A phenylalanine on a helix, with a valine beside it, offers a greasy foothold on this target, a DUF7041 domain-containing protein from Entelegynae spiders. The binder is a nanobody, and numbering runs sequentially along each chain rather than by an antibody scheme. All structures here are modelled, so every effect on binding is a prediction, not a measurement.

Target sequence: MEEVSEVKIPAFTPSDPSMWFTMLESTFEIAVPKPITTFRTKYNHCFVSLPSETAMSVRDIIISPEKTDPYAQLKSEIISRCGENKTQELLVGEQHLDR

Starting nanobody: QVQLQESGGGLEQAGDSLRLSCAASGLTSSYYGTGWFRQAPGKEREFVAYILSVIDFTYYTNSVKGRFTISRDNAKNTVYLQMNSLKPEDTAVYYCARSDFLTVLTDPETYDYWGQGTQVTVSS

Computed backbone of the complex, before any changes:
């Protein structure tokens, strides 16, 4: 029988996804009966915790995750795509201001 | 150990409907996805449809969109494939397959568990 650690994952925070991942990874470290360490288990817990709109924004990863470190891929893309929307708004605004 | 059993196959006429079931036993995780694949004689096994266990996410191959619907009943550990407007091209052995969320949906080699298959035959 394979041992399964239980966790209580905090609600996803779209305004600060980097902070959410910090909290998520801390939750993995203190999980009972033992820390969650494998990228498959981390990926599964992360993915199930996403709001539908966030999951849809990364559906290309869901369809075909990379083989090497899919948790790192998912984390990086969630942070980037949430930040990318914010950065695009700032860049467009800065371009208008600078012109 | 996860075991999958397909049922519901049969002989139908073009335009008819059929519902396949994939019953699972021995589950060790609530975080999984179920795919349906089909294999016609002399062809490779091809992806049909996919559903996740706990999130509302489905994905279909283009040739079945609008005609087939995948659904799940987690209390019964069963996934269904409702096949409407059947065509002779849908004739195949249909397999269900299961993996955790970490799979390439259309690549049968990334799935961990397979059923034995159920034959669907559609006559014109």
């Amino acid at each position: 029988m394979e041992e399964v650690s239980e966790v209580k994952i905090p609600a996803f925070t779209p305004s600060d996804p980097s902070m959410w991942f910090t909290m998520l990874e801390s939750t993995f470290e203190i999980a009972v009966p033992k820390p969650i360490t494998t990228f498959r288990t981390k990926y599964n817990h992360c993915f199930v915790s996403l709001p539908s709109e966030t999951a849809m924004s990364v559906r290309d990863i869901i369809i075909s995750p990379e083989k090497t470190d899919p948790y790192a891929q998912l984390k990086s893309e969630i942070i980037s795509r949430c930040g990318e929307n914010k950065t695009q708004e700032l860049l467009v605004g800065e371009q208008h201001l600078d012109r | 150990q996860v075991q999958l059993q397909e049922s519901g196959g049969g002989l139908e006429q073009a335009g008819d409907s059929l519902r396949l079931s994939c019953a699972a036993s021995g589950l060790t995780s609530s975080y999984y996805g179920t795919g349906w694949f089909r294999q016609a004689p002399g062809k490779e096994r091809e992806f049909v449809a996919y559903i996740l266990s706990v999130i509302d996410f489905t994905y279909y191959t283009n040739s079945v969109k609008g005609r087939f619907t995948i659904s799940r009943d987690n209390a019964k550990n069963t996934v269904y494939l409702q096949m409407n407007s059947l065509k002779p091209e849908d004739t195949a052995v249909y397999y269900c397959a299961r993996s955790d969320f970490l799979t390439v949906l259309t690549d049968p080699e990334t799935y961990d568990y397979w059923g034995q298959g159920t034959q669907v035959t559609v006559s014109s």

That foothold is the target's F47 and V48. At the start, CDR1 touches target N44 and V48, CDR2 covers F47, V48, R59, I62 and I63, and CDR3 stretches from R40 to P65 and P70. Each variant is compared with the template, the best design so far.

## Y31L

The predicted effect of Y31L is negative. The CDR1 tyrosine rests against target N44 and V48, whereas the leucine variant cannot be placed reliably. A broad ring may cover this helix face better than a branched side chain.

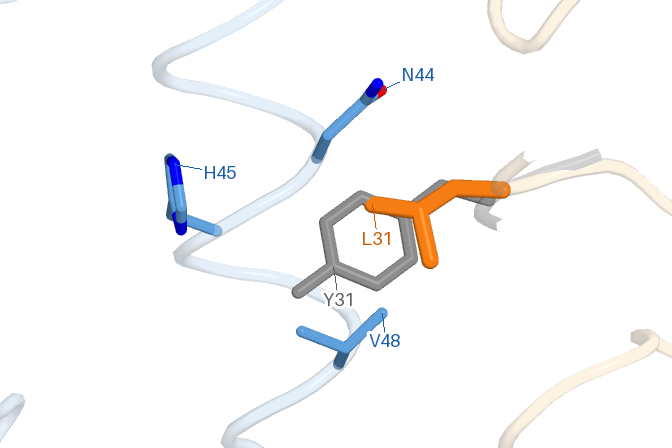
Y31L beside target N44, H45 and V48, with the old side chain gray, the new one orange and target residues blue. Each close-up shows one of several predicted models, with close polar atoms joined by dashes; the description keeps to bonds found in a majority of the models.

## S99P

S99P leaves the modelled interface about as good as before. Neither residue at this CDR3 position holds a steady target contact. Binder Y32 gains a hydrogen bond to target N44, and the D100 backbone one to target R40, but without net benefit, so the edit is dropped.

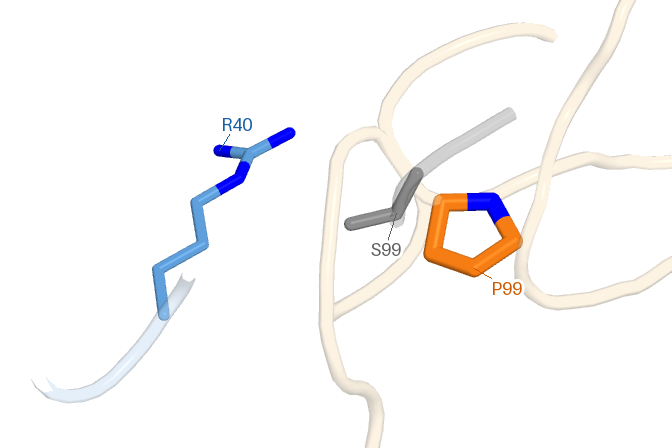
S99P near target R40.

## D100T/F101Q/L105W

D100T/F101Q/L105W is expected to hurt. In the template's CDR3, D100 forms a salt bridge with target R40, F101 lies across N44, F47 and V48, and L105 contacts I63. The variant has no trustworthy pose, and the lost charge, lost ring and added bulk cannot be separated.

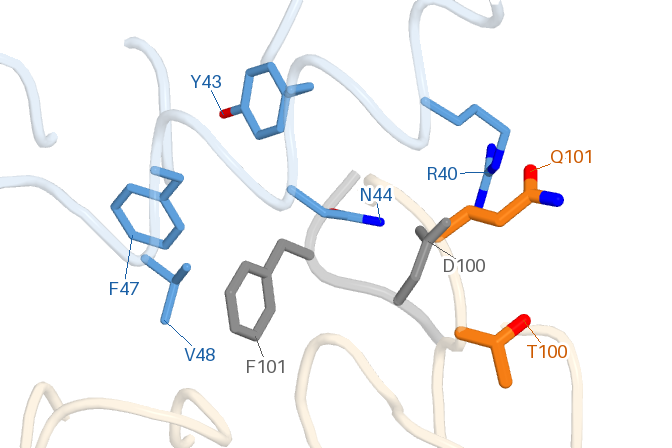
F101Q and D100T laid onto the template's pose, near target R40, N44 and F47.

## Y31F/I55K/L105G

With Y31F/I55K/L105G the modelled interface improves, and this becomes the template. F31 keeps contact with target V48. In CDR2, K55 retains the isoleucine's contacts with target F47 and V48, reaches A55 and hydrogen-bonds to the backbone of L50. Lysine plausibly suits this spot because its hydrocarbon stem covers the greasy patch while its amine finds a carbonyl. G105 gives up the leucine's hold on target I63, and binder L102 leaves target Y43 and P70. No single edit can take the credit.

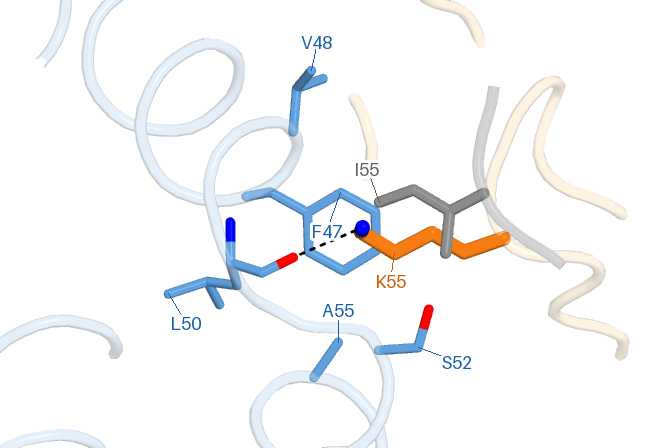
I55K among target F47, V48, L50 and A55.

## V104P

The predicted effect of V104P is strongly positive, and it is carried forward. The valine has no steady contact, and the proline only grazes target P65. The gains lie elsewhere: binder Y50 meets target I62 and hydrogen-bonds to its backbone, and F101 reaches target P65, though a few CDR2 contacts lapse. Proline restricts the backbone, so it probably works by shaping CDR3.

In this template the loop sits differently from the start. F101 lies against target R40, Y43, P65 and P70, while L102 occupies the ring's former place by N44 and F47.

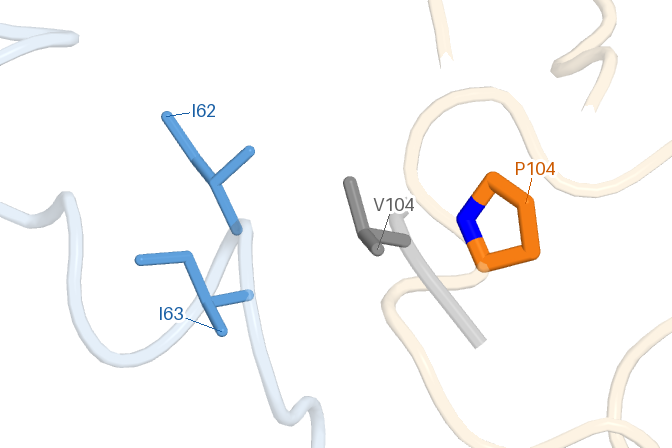
V104P near target I62 and I63.

## Y59R/D100H

The modelled interface deteriorates sharply with Y59R/D100H. The new arginine keeps the tyrosine's contact with target I63 and adds a hydrogen bond to its backbone. H100 preserves the main-chain bond to target N44 and picks up E2. However, binder Y50 loses its packing against target I62, and T106 its backbone pairing with I63, which may outweigh the new polar contacts.

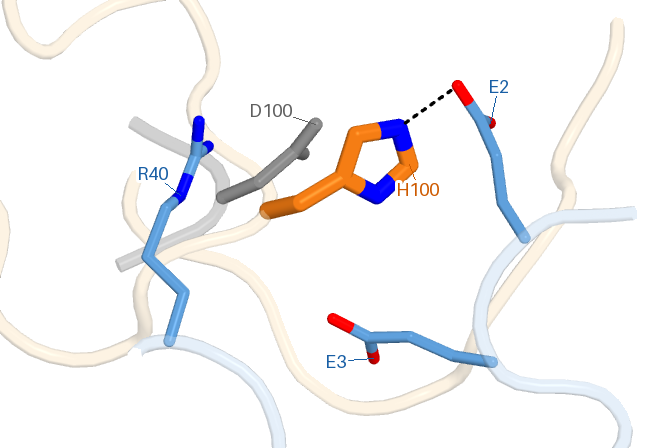
D100H with target E2, E3 and R40.

## F31Y/K55E

F31Y/K55E is expected to hurt badly. Y31 keeps target N44 and V48 and adds H45. E55 merely brushes target F47 and V48, and the lysine's hydrogen bonds to the V48 and L50 backbone vanish. Glutamate cannot donate to carbonyls, making it the likelier culprit, though it is not tested alone.

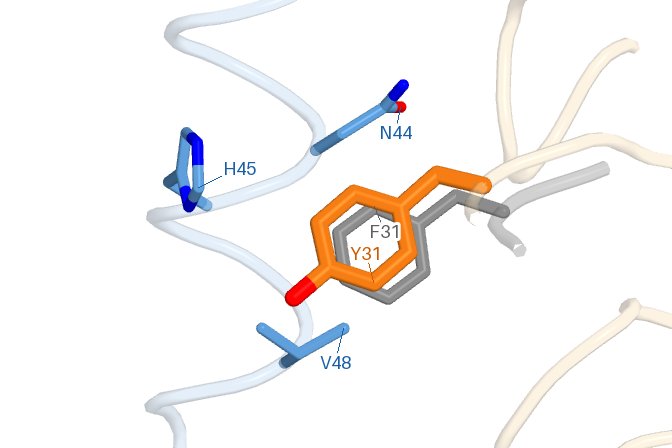
F31Y beside target N44, H45 and V48.

## T103Y

T103Y has a strongly negative predicted effect. The CDR3 threonine nestles among target Y43, F47 and I62 and hydrogen-bonds to Y43. With tyrosine, no dependable binding mode emerges, suggesting that the niche is too tight for a ring.

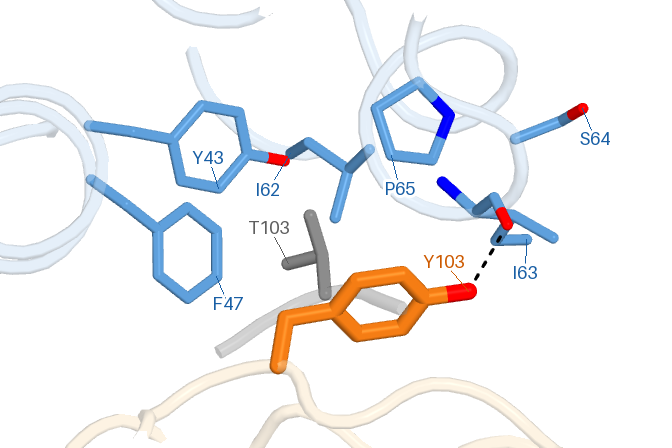
T103Y among target Y43, F47 and I62.

## S99D

With S99D, the modelled interface deteriorates substantially. The serine only skims target R40, and the aspartate forms a salt bridge with it, but binder D112 loses its own bridge to that arginine. The edit seems to displace an existing partner, although that trade does not fully explain so large a loss.

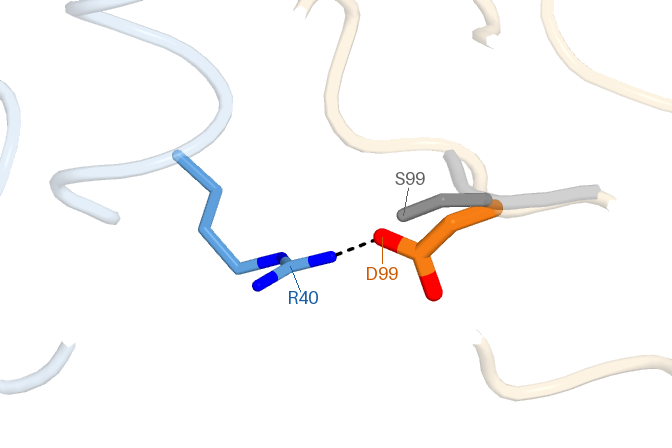
S99D next to target R40.

## F31L/F101D/L102F

F31L/F101D/L102F is expected to hurt a great deal, and its placement is uncertain. It removes the CDR1 ring from target N44 and V48, puts a charge where F101 meets target Y43, P65 and P70, and enlarges the residue against N44 and F47. Any of these could contribute, and leucine at 31 has already fared poorly alone.

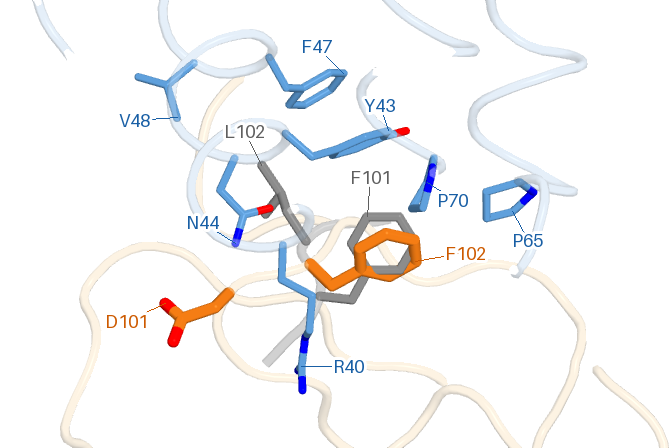
F101D and L102F near target Y43, N44, F47, P65 and P70.

## F57Y/Y59Q/P104E

The predicted effect of F57Y/Y59Q/P104E is heavily negative. In the template, F57 lies against target M56, R59 and I62, and Y59 against I63. The variant yields no credible pose. It makes both CDR2 positions more polar and removes the proline thought to shape CDR3, so the cause is ambiguous.

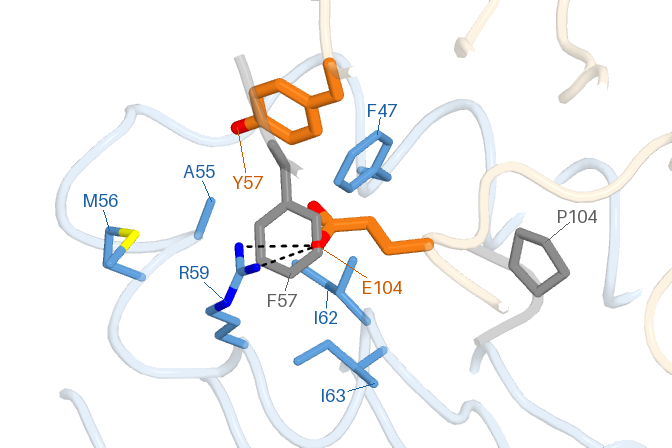
F57Y and P104E near target M56, R59, I62 and I63.

## F57Y

F57Y alone makes the modelled interface deteriorate markedly. The ring leaves target M56, R59 and I62 for F47 and A55, while binder K55 loses F47 and Y50 loses its packing against I62. The added hydroxyl probably fits poorly in the largely nonpolar original site, moving the ring and disturbing its neighbours.

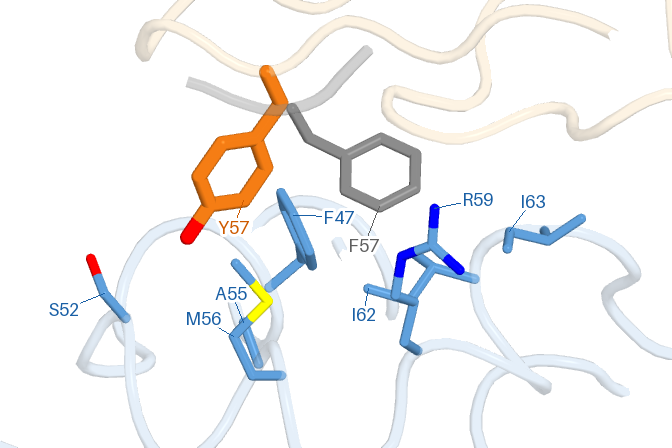
F57Y with target F47, A55, M56, R59 and I62.

## E109N

E109N is expected to make little difference and is not kept. The glutamate makes only glancing contact with target K67, and the asparagine has no stable partner. Binder D107 also slips from K67, while K55 gains target A55. The charge at 109 appears dispensable.

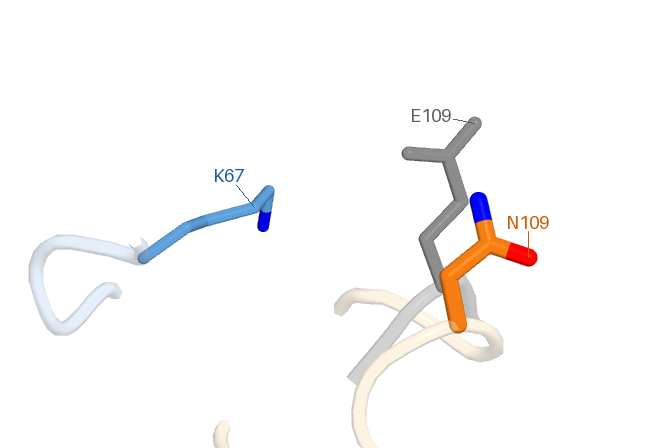
E109N near target K67.

## Y59S/F101I

For Y59S/F101I the predicted effect is strongly negative. Serine loses the tyrosine's contact with target I63. Isoleucine keeps target Y43 and P70 but not R40 or P65, and binder Y50 lets go of target I62. Both edits shrink the contact surface, and either could be responsible.

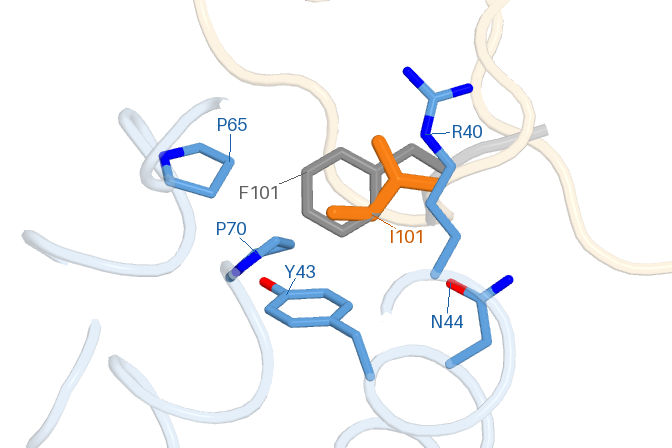
I101 replacing F101 among target R40, Y43, P65 and P70.

## G105S/E109Q

G105S/E109Q is expected to hurt severely, and the complex cannot be modelled with confidence. G105 sits close to target I62, I63 and P65, and E109 near K67. Since neutralizing 109 with asparagine is tolerated, suspicion falls on the serine, which may crowd the target or resist a backbone turn that glycine allows.

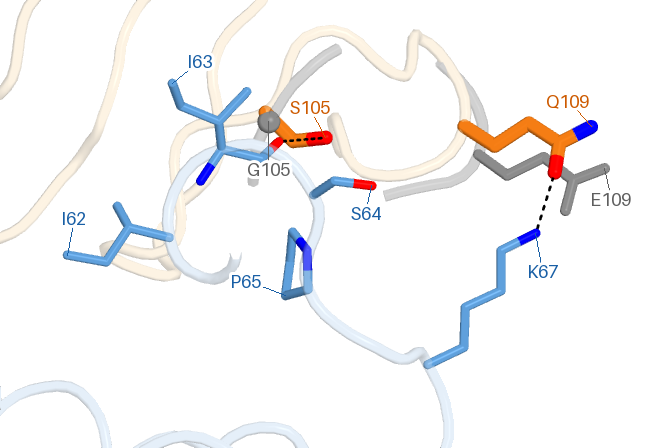
G105S and E109Q near target I62, I63, P65 and K67.

## Y50L/F101L

The modelled interface improves with Y50L/F101L, which becomes the template. L101 keeps the ring's contacts with target R40, Y43, P65 and P70, so aromaticity appears unnecessary there. The binder's new L50 loses the tyrosine's hydrogen bond and only brushes target I62, but G105 now pairs with the I62 backbone and Y59 gains target R59. The smaller residues may let CDR3 settle closer, though their contributions are not separated.

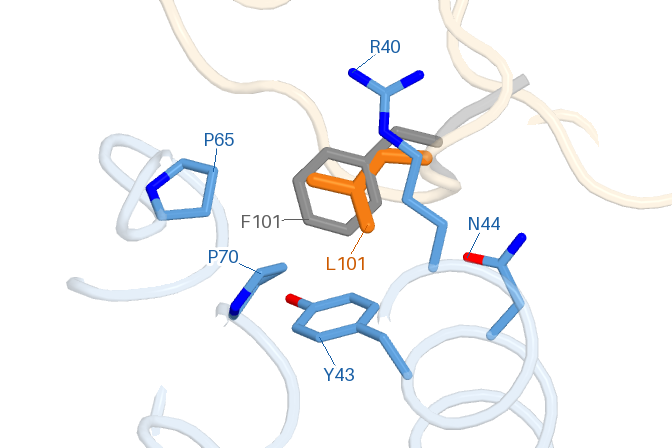
F101L among target R40, Y43, P65 and P70.

## L101D/T103V/P104R

L101D/T103V/P104R has a large negative predicted effect. D101 forms a salt bridge with target R40 but abandons Y43, P65 and P70. V103 moves into that site, giving up the threonine's hydrogen bond to Y43. R104, replacing a proline that lightly touches target I62 and P65, brings positive charge close to R40. Backbone bonds to target N44 and I62 also go, suggesting that the loop has slipped out of register.

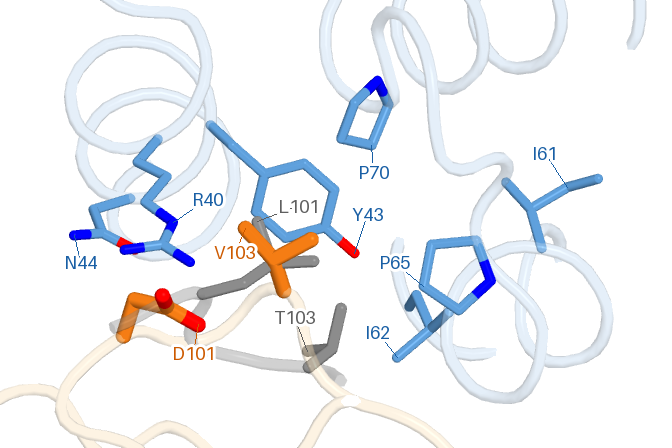
T103V and L101D near target R40, Y43, I62, P65 and P70.

## What the target wants

The best design carries Y31F/Y50L/I55K/F101L/V104P/L105G. It is predicted to be far better than the start, with a confidently modelled interface.

Final nanobody: QVQLQESGGGLEQAGDSLRLSCAASGLTSSFYGTGWFRQAPGKEREFVALILSVKDFTYYTNSVKGRFTISRDNAKNTVYLQMNSLKPEDTAVYYCARSDLLTPGTDPETYDYWGQGTQVTVSS

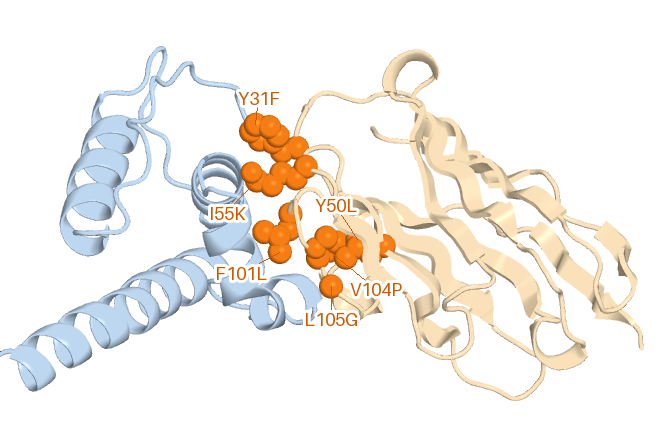
The final complex, with the target pale blue, the binder pale orange and side chains that differ from the start as orange spheres.

The predictions favor nonpolar cover along the target's helices, anchored by backbone hydrogen bonds. In CDR1 and CDR2, that means an aromatic residue at 31 against target N44 and V48, lysine at 55 crossing F47 and V48 to the L50 backbone, phenylalanine at 57 against M56 and I62, and tyrosine at 59 against R59 and I63. Leucine serves at binder position 50.

In CDR3, they favor leucine or phenylalanine at 101 by target Y43, P65 and P70, leucine at 102 by N44 and F47, and a small threonine at 103 bonding to Y43. Proline at 104 and glycine at 105 appear to set up backbone pairing with target I62 and I63, while binder D107 and D112 meet target K67 and R40.

Single edits argue against leucine at 31, tyrosine at 57 or 103, and a competing acid at 99. Combined edits more tentatively discourage acids at 55 and 101, or replacing Y59, P104 or G105. Here, a new salt bridge or hydrogen bond is not predicted to pay when it displaces established contacts.